Scientist: The target is a helix-turn-helix transcriptional regulator from Hyphomonadaceae, possibly just one domain of it, and the binder is an antibody Fv.

Target sequence: MTRKPDPSVDYQIGQRIRSARIEASMTQSDLGQALGCSSQQIHKYERGSNRVSAGTLFIIAEALGQNLEWFFLDAKKPDAVQFSGSYQIH

Starting Fv: VH: QVHLEESGGGLVKPGGSLRLSCVASGFKFKIFVMSWIRQAPGKGLEWLSYIGLRSGSISNADSMKGRFTISRDNARSSLYLQVHSLRVEDTAVYYCARSLGALPDGRGIFDHWGQGTLVTVSS VL: QSALTQPPSASGTPGQRVTISCSGSSSNSGENLVHWYQQLPGTAPKLLIYSNNERSSGVPDRFSGSRSGTSASLAISGLRSEDEADYYCAALNIKTWTTVFGTGTKVTVL

Here is the predicted structure of the unmutated complex.
């Protein structure tokens, strides 16, 4: 039986997408245009009701002018090796 | 009323260099993937390079072999192609084009094109 | 790397149906979306069909696209003299993040 992703992580990623979009002075339609998807799809990402793949999140980060790790800043990882100076993206 | 206008073409000798420009209007330039595509006289289309949103990642065709450099200036809504060490086979019309979107489903869809600028490489 | 193969030419008389094939080497076969461009003589290319079968804005419904396996097809029904142009397919190679165009097909209206 496959373990489902943690919904609260998807929700926090969505809130971070929304925050960065607003800070970039972009509407949901603007971000949808940048990605080539609908504003309704952006809305679903921001609510956490659609999971964002890592590849899509990479492109969202580029569109919003954010580092990829910014979208995970309140999401807890298991206790794991921390990197300083430079970091590795999954 | 998306508009793309290329410039900077002309006659140049082999070994020479040119800087091609494309000025965009009618859309939020900085959030679109942009490309250069060329067409030699009587030949087909050849994609050269993508440049990502906000001057993000760059993808190049193997044919560029480090002689061509794509860049953008988002403040001026401008796309550039610096071409070096030109050869006769680089003679072509050079087009700038906009991708429909940055995701894989849309990146390869060029929904708006300029009219092109001719580069002629001849002795 | 590998170009998409198109027939070099196709022809028909006004009112006929013309089809143009587009085939490539396998990659994520069946996963690569195919797009079609029309280039009228002396002009820049124009997006005609995207994502295998979606018509771009303003494109008449006599133009249609389809996909079967690793091959795509553009059909022009009710052929008109203004359809005389070069037609190119294109796809993003998702392994390399590069676009390849087809070799091009010149459509002649007899």
């Amino acid at each position: 039986m496959t373990r489902k992703p943690d919904p609260s992580v998807d929700y926090q990623i969505g809130q971070r997408i929304r925050s960065a979009r607003i800070e970039a002075s972009m509407t949901q339609s603007d971000l949808g245009q940048a990605l080539g998807c609908s504003s309704q799809q952006i809305h679903k990402y921001e609510r956490g009701s659609n999971r964002v793949s890592a590849g899509t999140l990479f492109i969202i980060a580029e569109a919003l002018g954010q580092n990829l790790e910014w979208f995970f800043l309140d999401a807890k990882k298991p206790d794991a090796v921390q990197f300083s100076g430079s970091y590795q993206i999954h | 009323q998306v508009h793309l206008e290329e410039s900077g073409g002309g006659l140049v000798k082999p070994g020479g260099s040119l800087r091609l420009s494309c000025v965009a209007s009618g859309f939020k330039f900085k959030i679109f993937v942009m490309s250069w595509i060329r067409q030699a006289p009587g030949k087909g289309l050849e994609w050269l390079s993508y440049i990502g949103l906000r001057s993000g990642s760059i993808s190049n065709a193997d044919s560029m072999k480090g002689r061509f450099t794509i860049s953008r200036d988002n403040a001026r809504s401008s796309l550039y192609l610096q071409v070096h060490s030109l050869r006769v086979e680089d003679t072509a019309v050079y087009y700038c084009a906009r991708s429909l979107g940055a995701l894989p489903d849309g990146r390869g869809i060029f929904d708006h094109w300029g009219q092109g600028t001719l580069v002629t490489v001849s002795s | 790397q590998s170009a998409l193969t198109q027939p070099p030419s196709a022809s028909g008389t006004p009112g006929q149906r013309v089809t143009i094939s587009c085939s490539g080497s396998s990659s994520n076969s069946g996963e690569n979306l195919v797009h079609w461009y029309q280039q009228l003589p002396g002009t820049a290319p124009k997006l005609l069909i995207y994502s295998n079968n979606e018509r771009s804005s303003g494109v008449p419904d006599r133009f249609s696209g389809s996909r079967s396996g690793t091959s795509a097809s553009l059909a022009i029904s009710g052929l008109r003299s203004e359809d005389e142009a070069d037609y190119y397919c294109a796809a993003l190679n998702i392994k390399t993040w590069t676009t390849v165009f087809g070799t091009g097909t010149k459509v002649t209206v007899l």

Where is the site?

Colleague: It covers two mostly helical stretches, Ala24 to Cys37 and Thr56 to Gly65. Residues prefixed H: or L: belong to the antibody's heavy or light chain, numbered sequentially along each, and unprefixed ones belong to the target. All structures and binding effects here are computed, and only experiments could confirm them.

Scientist: What happens with H:Ile31 to Thr plus H:Leu103 to Phe? In CDR-H1, the isoleucine rests against Met26 and Ala34. In CDR-H3, the leucine contacts Leu35, Thr56 and Ile59 and makes a backbone hydrogen bond with Leu35.

Colleague: Predicted affinity decreases sharply from the start, with no reliable binding arrangement. Threonine brings a hydroxyl to a nonpolar patch and the ring may be too bulky, so either could be responsible.

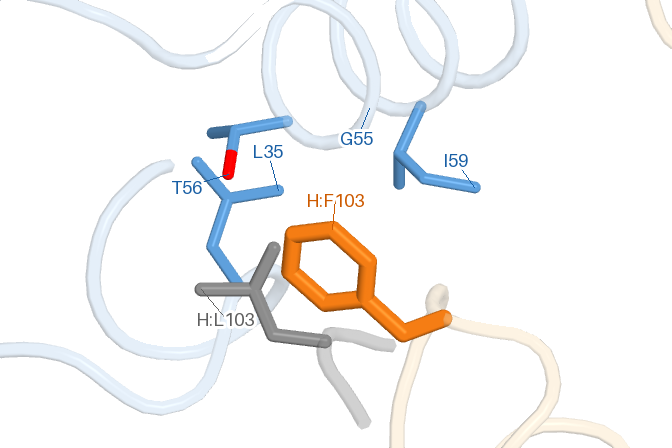
H:Leu103 to Phe near Leu35, Thr56 and Ile59, with the old side chain gray, the new one orange and target residues blue. Only one of the repeated predictions is pictured each time, with dashes for its possible hydrogen bonds; the description keeps to bonds found in a majority of the models.

Scientist: And H:Ile31 to Val with H:Leu103 to Tyr, replacing the same contacts?

Colleague: That is expected to hurt badly, and the antibody again finds no convincing placement. Valine keeps the nonpolar character of H:Ile31, which casts suspicion on the aromatic ring, though neither change is tested alone.

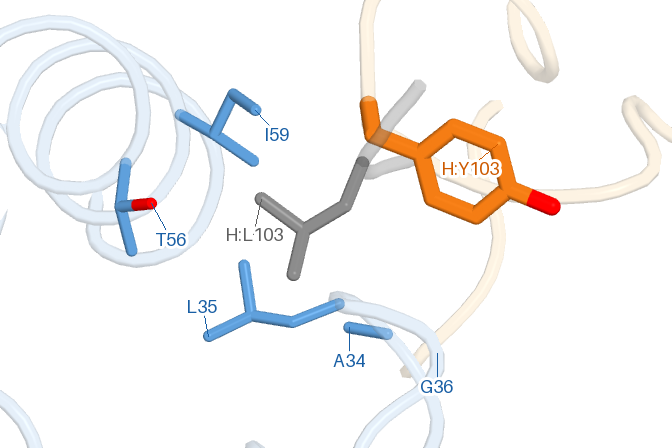
H:Leu103 to Tyr beside Leu35, Thr56 and Ile59.

Scientist: What about H:Ile31 to Leu and H:Leu103 to Met at those positions?

Colleague: The pair is expected to reduce affinity. H:Leu31 touches Met26 and Asp30 but misses Ala34, and H:Met103 keeps only Ile59. Both H:Met103 and H:Ala102 lack the former backbone bonds to Leu35. Shape seems to matter here as well as hydrophobicity.

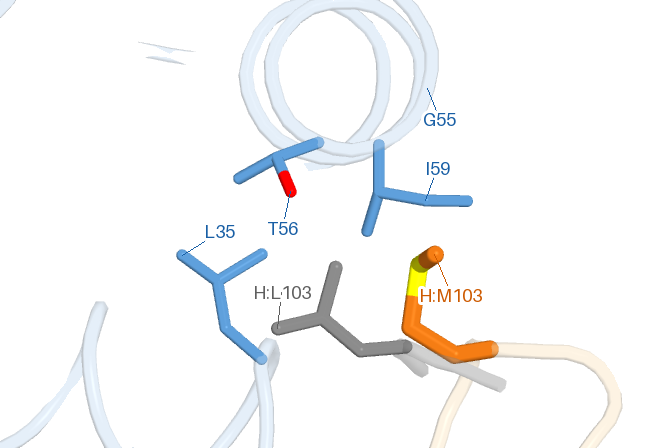
H:Leu103 to Met, shown with Leu35, Thr56 and Ile59.

Scientist: H:Phe32 lies against Gln33, while H:Arg54 in CDR-H2 contacts Ala63 and Leu64 and hydrogen-bonds to the Ala63 backbone. How does H:Phe32 to Leu with H:Arg54 to Asp fare?

Colleague: Predicted affinity decreases steeply, and no dependable complex emerges. Aspartate cannot donate arginine's hydrogen bond and brings negative charge near Glu62. Losing the phenylalanine's flat face may also contribute.

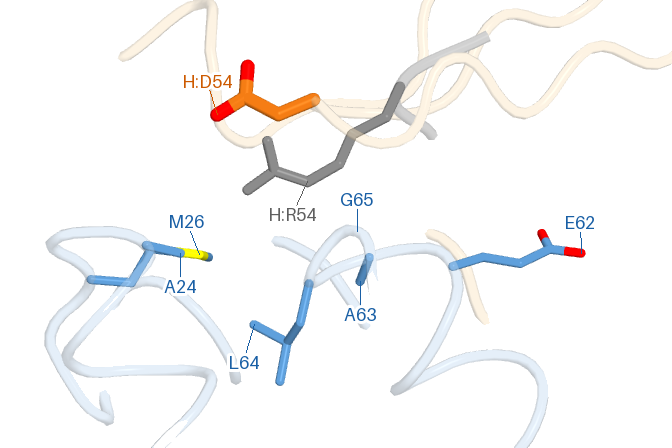
H:Arg54 to Asp near Glu62, Ala63 and Leu64.

Scientist: Consider H:Leu100 to Met and H:Arg107 to Ser. The leucine grazes Gln33 and Gly36, and the arginine brushes Ile59.

Colleague: Together they are expected to hurt. Methionine keeps the same faint contacts, while serine has no lasting ones. H:Lys28 gains a hydrogen bond to the Ser25 backbone, but H:Ser57 loses its backbone bond to Glu62. These peripheral residues may help position neighboring loops.

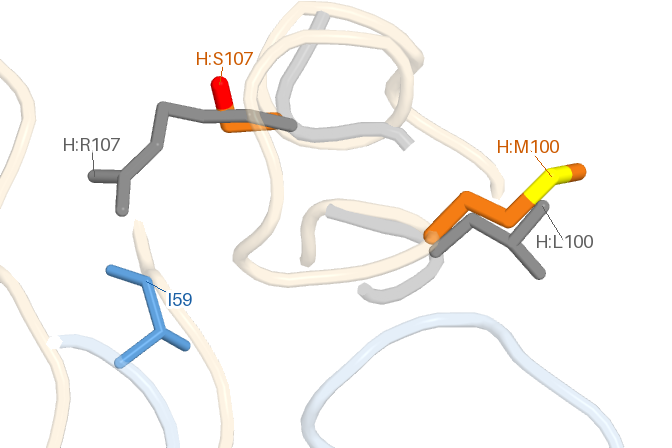
H:Leu100 to Met and H:Arg107 to Ser, with Ile59.

Scientist: Suppose H:Phe32 to Leu, at the Gln33 contact, comes with H:Gly101 to Ile. The glycine skims Gln33 through Gly36.

Colleague: A large decrease in affinity is predicted, without a trustworthy pose. A branched side chain so near the target could crowd the adjacent backbone bonds, but the loss of H:Phe32 is an alternative explanation.

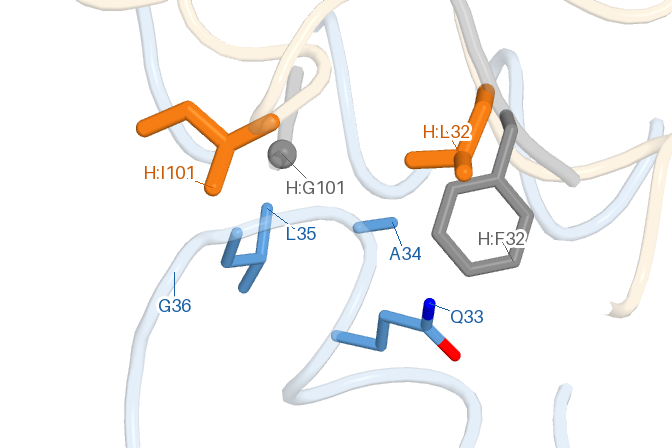
H:Gly101 to Ile and H:Phe32 to Leu along Gln33 to Gly36.

Scientist: What of H:Gly52 to Ser and H:Ala102 to Pro? The glycine just reaches Glu62, and the alanine forms backbone-to-backbone hydrogen bonds with Ala34 and Leu35.

Colleague: They are expected to reduce affinity greatly, leaving the binding mode unresolved. Proline has no backbone NH to donate and restricts the loop, so it plausibly disrupts that pairing. Serine may add crowding of its own.

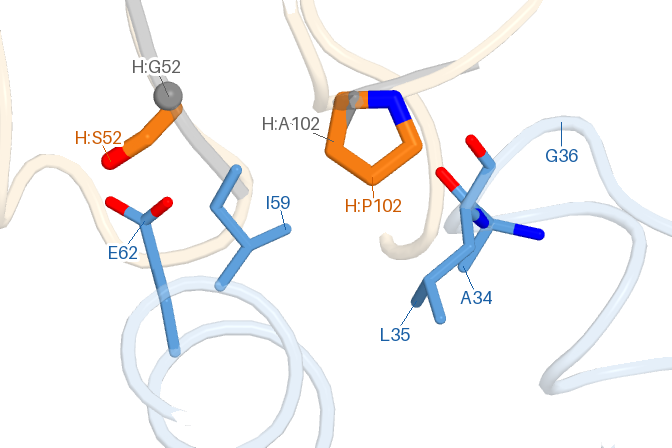
H:Ala102 to Pro and H:Gly52 to Ser, overlaid on the earlier pose near Ala34, Leu35 and Glu62.

Scientist: How about H:Asp105 to Glu in CDR-H3 and L:Ser56 to Pro in CDR-L2? Neither original residue consistently touches the target.

Colleague: Predicted affinity increases, and this variant becomes the running best, with both changes carried forward. The new residues also stay clear of the target, so contacts don't explain the gain. An effect on loop conformation is possible.

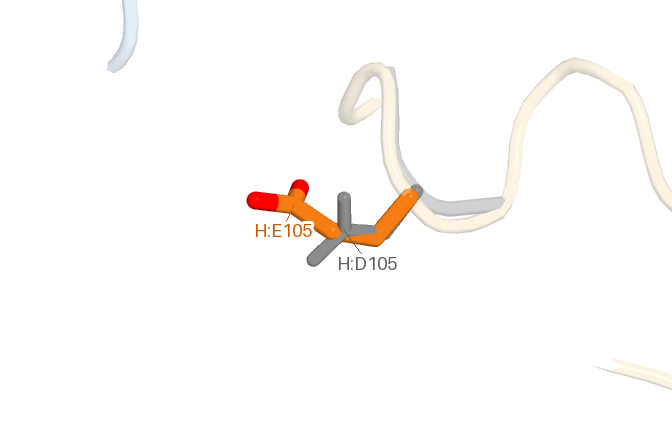
H:Asp105 to Glu, with no target residue close enough to show.

Scientist: On that background, what do H:Gly106 to Leu and H:Gly108 to Ala do? Neither glycine has a persistent target contact.

Colleague: They are expected to hurt relative to the running best, even though H:Leu106 reaches Gly36 and H:Ser57 adds a hydrogen bond to Glu62. H:Ala108 stays off the target. Perhaps the loop needs backbone angles that glycine adopts more easily.

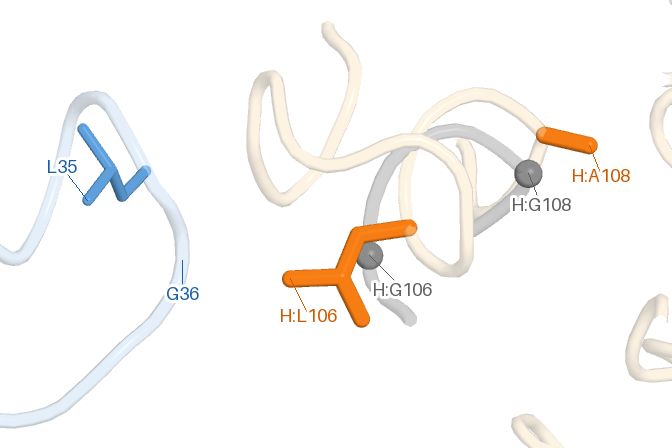
H:Gly106 to Leu and H:Gly108 to Ala near Leu35 and Gly36.

Scientist: H:Lys28 lies against Asp30 and forms a salt bridge with it. What if H:Lys28 to Tyr joins H:Leu103 to Phe, at the Leu35, Thr56 and Ile59 patch?

Colleague: Predicted affinity decreases heavily, with no credible placement. Tyrosine cannot replace the charge pairing, and the ring at H:103 again accompanies a large loss. Their separate costs are unknown.

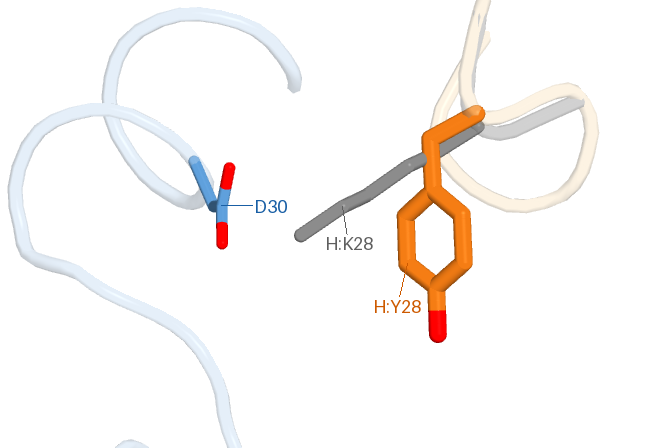
H:Lys28 to Tyr, overlaid on the earlier pose beside Asp30.

Scientist: And H:Phe32 to Pro with H:Leu103 to Ile, altering the Gln33 contact and that same patch?

Colleague: This is expected to reduce affinity severely, and the complex stays undefined. Proline could distort CDR-H1, while isoleucine branches closer to the backbone than leucine and may fit differently.

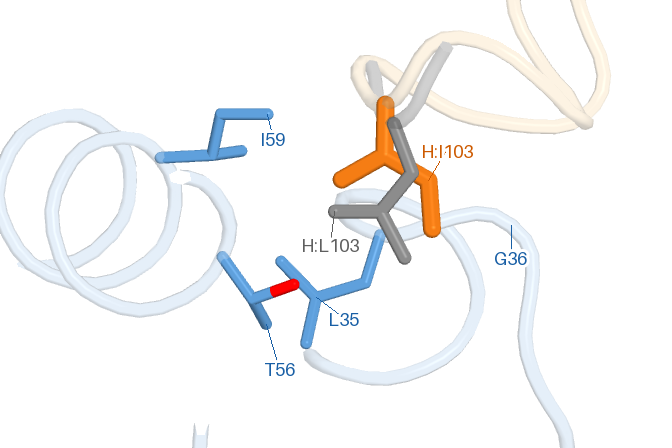
H:Leu103 to Ile among Leu35, Gly36, Thr56 and Ile59.

Scientist: What about H:Gly56 to Arg, where the glycine lightly meets Glu62, with H:Leu103 to Val in that patch?

Colleague: Predicted affinity decreases. H:Arg56 contacts Gly65 and hydrogen-bonds to its backbone. H:Val103 keeps Leu35 and Ile59 but loses Thr56, and its backbone bond moves from Leu35 to Ala34. H:Ala102 also loses its bond to Leu35. The shorter side chain may let the loop slip, at a cost the new contacts don't repay.

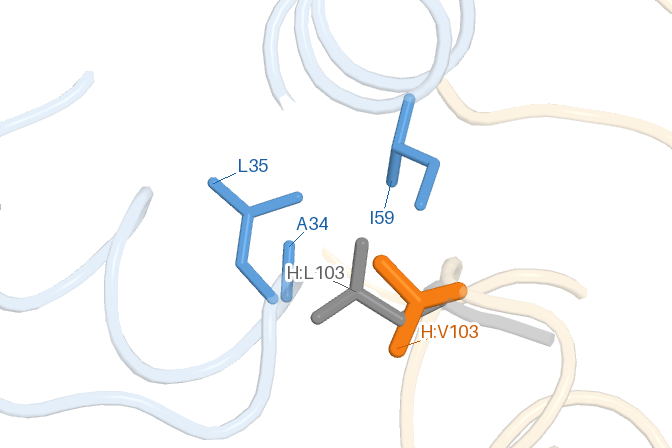
H:Leu103 to Val with Ala34, Leu35 and Ile59, the old binder overlaid on the new pose.

Scientist: Take H:Gly108 to Pro and L:Trp97 to Leu. The glycine is off the target, and the tryptophan, in CDR-L3, grazes Ile59.

Colleague: That combination is expected to hurt. Neither replacement holds a target contact. Leucine may be too short to reach Ile59, or proline may constrain CDR-H3 unfavorably.

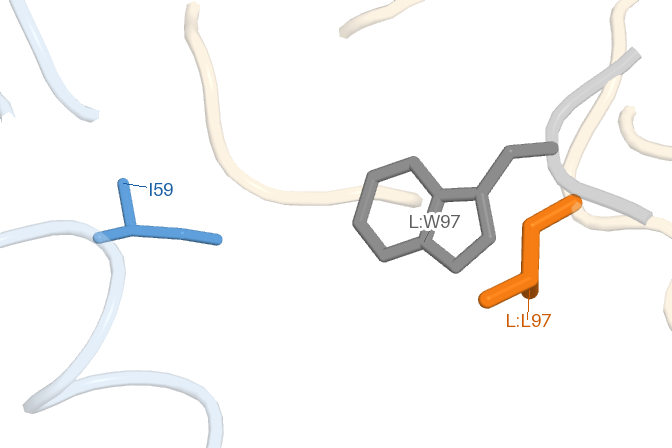
L:Trp97 to Leu near Ile59.

Scientist: What comes of H:Leu53 to Pro and H:Ile109 to Ala? The leucine sits against Glu62 and Ala63, while the isoleucine makes no regular target contact.

Colleague: The pair is expected to enhance affinity, and both changes enter the running best. H:Pro53 keeps both contacts, and H:Ala109 makes none. H:Ser57 gains another hydrogen bond to Glu62, and H:Leu103 now reaches Cys37. Proline might steady CDR-H2, or alanine might let CDR-H3 settle, so the credit can't be divided.

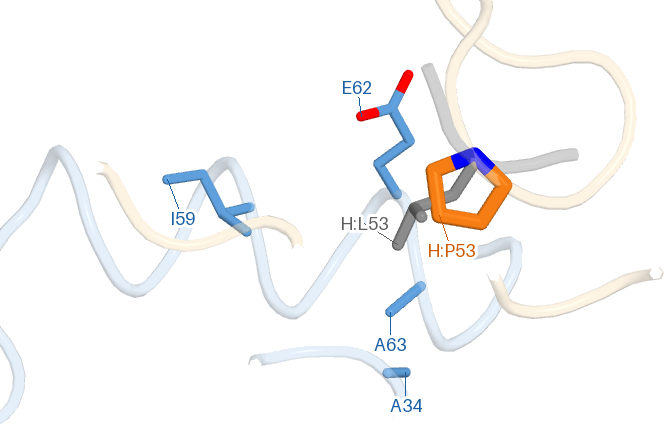
H:Leu53 to Pro beside Glu62 and Ala63.

Scientist: From there, what about H:Ser57 to Gly and H:Ala102 to Glu? The serine hydrogen-bonds to Glu62, and the alanine pairs with the Ala34 and Leu35 backbone.

Colleague: Predicted affinity decreases drastically, and no placement is reliable. Glycine removes a hydroxyl suited to Glu62, while glutamate puts bulk and charge into a close, largely nonpolar spot. Either could be costly.

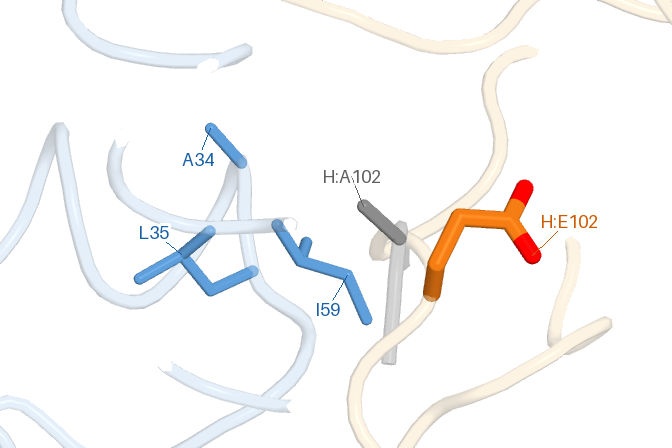
H:Ala102 to Glu near Ala34, Leu35 and Ile59.

Scientist: How does H:Gly52 to Leu with H:Pro53 to Leu compare? The glycine brushes Glu62, and the proline contacts Glu62 and Ala63.

Colleague: It is expected to hurt considerably. H:Leu53 keeps those contacts and H:Leu52 grazes Ile59 and Glu62, but the antibody shifts. H:Arg54 loses its packing against Ala63 and Leu64, and H:Ser57 its backbone bond to Glu62. Since earlier designs accommodate H:Leu53, bulk at H:52 is the likelier cause of the shift.

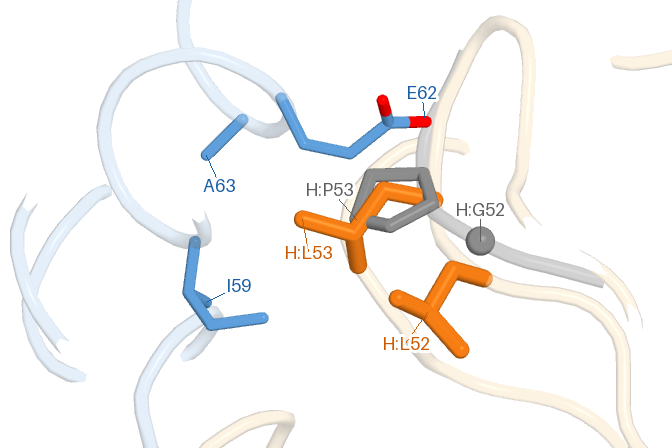
H:Pro53 to Leu and H:Gly52 to Leu, with Ile59, Glu62 and Ala63.

Scientist: And H:Phe32 to Leu plus H:Leu100 to Gly? The phenylalanine leans on Gln33, and the leucine skims Gln33 and Gly36.

Colleague: A large decrease in affinity is predicted. Both replacements retain those contacts, yet H:Arg54 loses its packing with Ala63, H:Leu103 with Cys37, and L:Trp97 with Ile59. Shrinking these side chains may remove support for the surrounding loops.

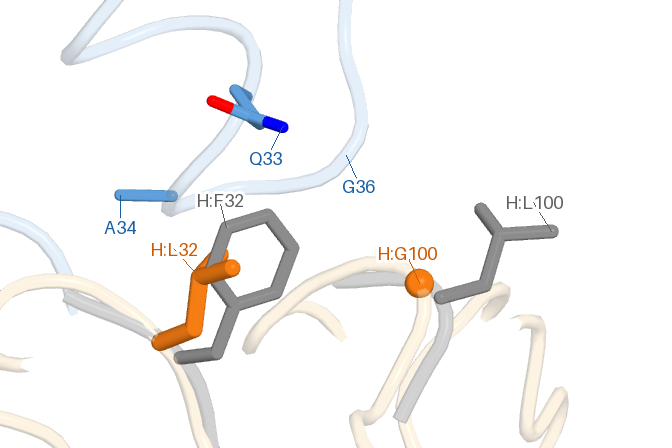
H:Phe32 to Leu and H:Leu100 to Gly near Gln33, Ala34 and Gly36.

Scientist: What about H:Pro53 to Tyr, against Glu62 and Ala63, with H:Arg107 to Phe, where the arginine lightly touches Ile59 and Glu62?

Colleague: They are expected to reduce affinity substantially. H:Tyr53 keeps both contacts and adds a hydrogen bond to the Ala34 backbone, but H:Arg54 loses its hold on Ala63 and Leu64, hydrogen bond included. H:Phe107 has no stable contact. The tyrosine may displace its neighbor, and removing a positive charge near Glu62 could add to the loss.

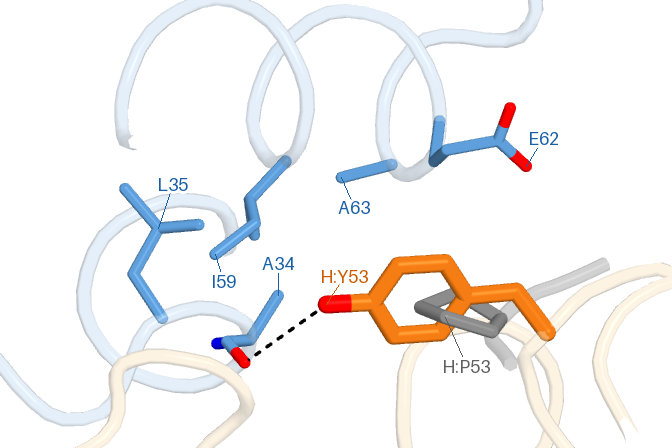
H:Pro53 to Tyr among Ala34, Glu62 and Ala63.

Scientist: Which design is best overall?

Colleague: The one combining H:Leu53 to Pro, H:Asp105 to Glu, H:Ile109 to Ala and L:Ser56 to Pro. Its predicted affinity increases greatly over the start, though the modelled interface is only moderately certain.

Final Fv: VH: QVHLEESGGGLVKPGGSLRLSCVASGFKFKIFVMSWIRQAPGKGLEWLSYIGPRSGSISNADSMKGRFTISRDNARSSLYLQVHSLRVEDTAVYYCARSLGALPEGRGAFDHWGQGTLVTVSS VL: QSALTQPPSASGTPGQRVTISCSGSSSNSGENLVHWYQQLPGTAPKLLIYSNNERPSGVPDRFSGSRSGTSASLAISGLRSEDEADYYCAALNIKTWTTVFGTGTKVTVL

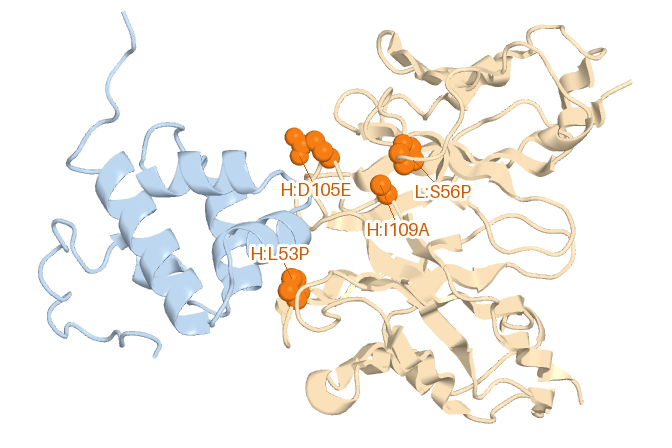
The final complex, with the target pale blue, the binder pale orange and side chains that differ from the start as orange spheres.

Scientist: So what does this target want from a binder?

Colleague: The predictions favor a CDR-H3 whose backbone pairs with Ala34 and Leu35, with a small H:Ala102 and with H:Leu103 fitted against Leu35, Cys37, Thr56 and Ile59. L:Trp97 also covers Ile59. In CDR-H1, they favor positive H:Lys28 opposite Asp30, nonpolar H:Ile31 against Met26 and Ala34, and aromatic H:Phe32 against Gln33. In CDR-H2, they favor compact H:Pro53 against Glu62 and Ala63, H:Arg54 bonding to the Ala63 backbone, and H:Ser57 bonding to Glu62.

They disfavor replacing H:Leu103, especially with a ring, filling the glycines at H:52, H:101, H:106 and H:108, putting proline at H:102, or placing acids at H:54 or H:102. Because every variant pairs two changes, these single-position preferences remain inferences. The broader pattern is that an added contact is not expected to help when it comes at the expense of the existing ones.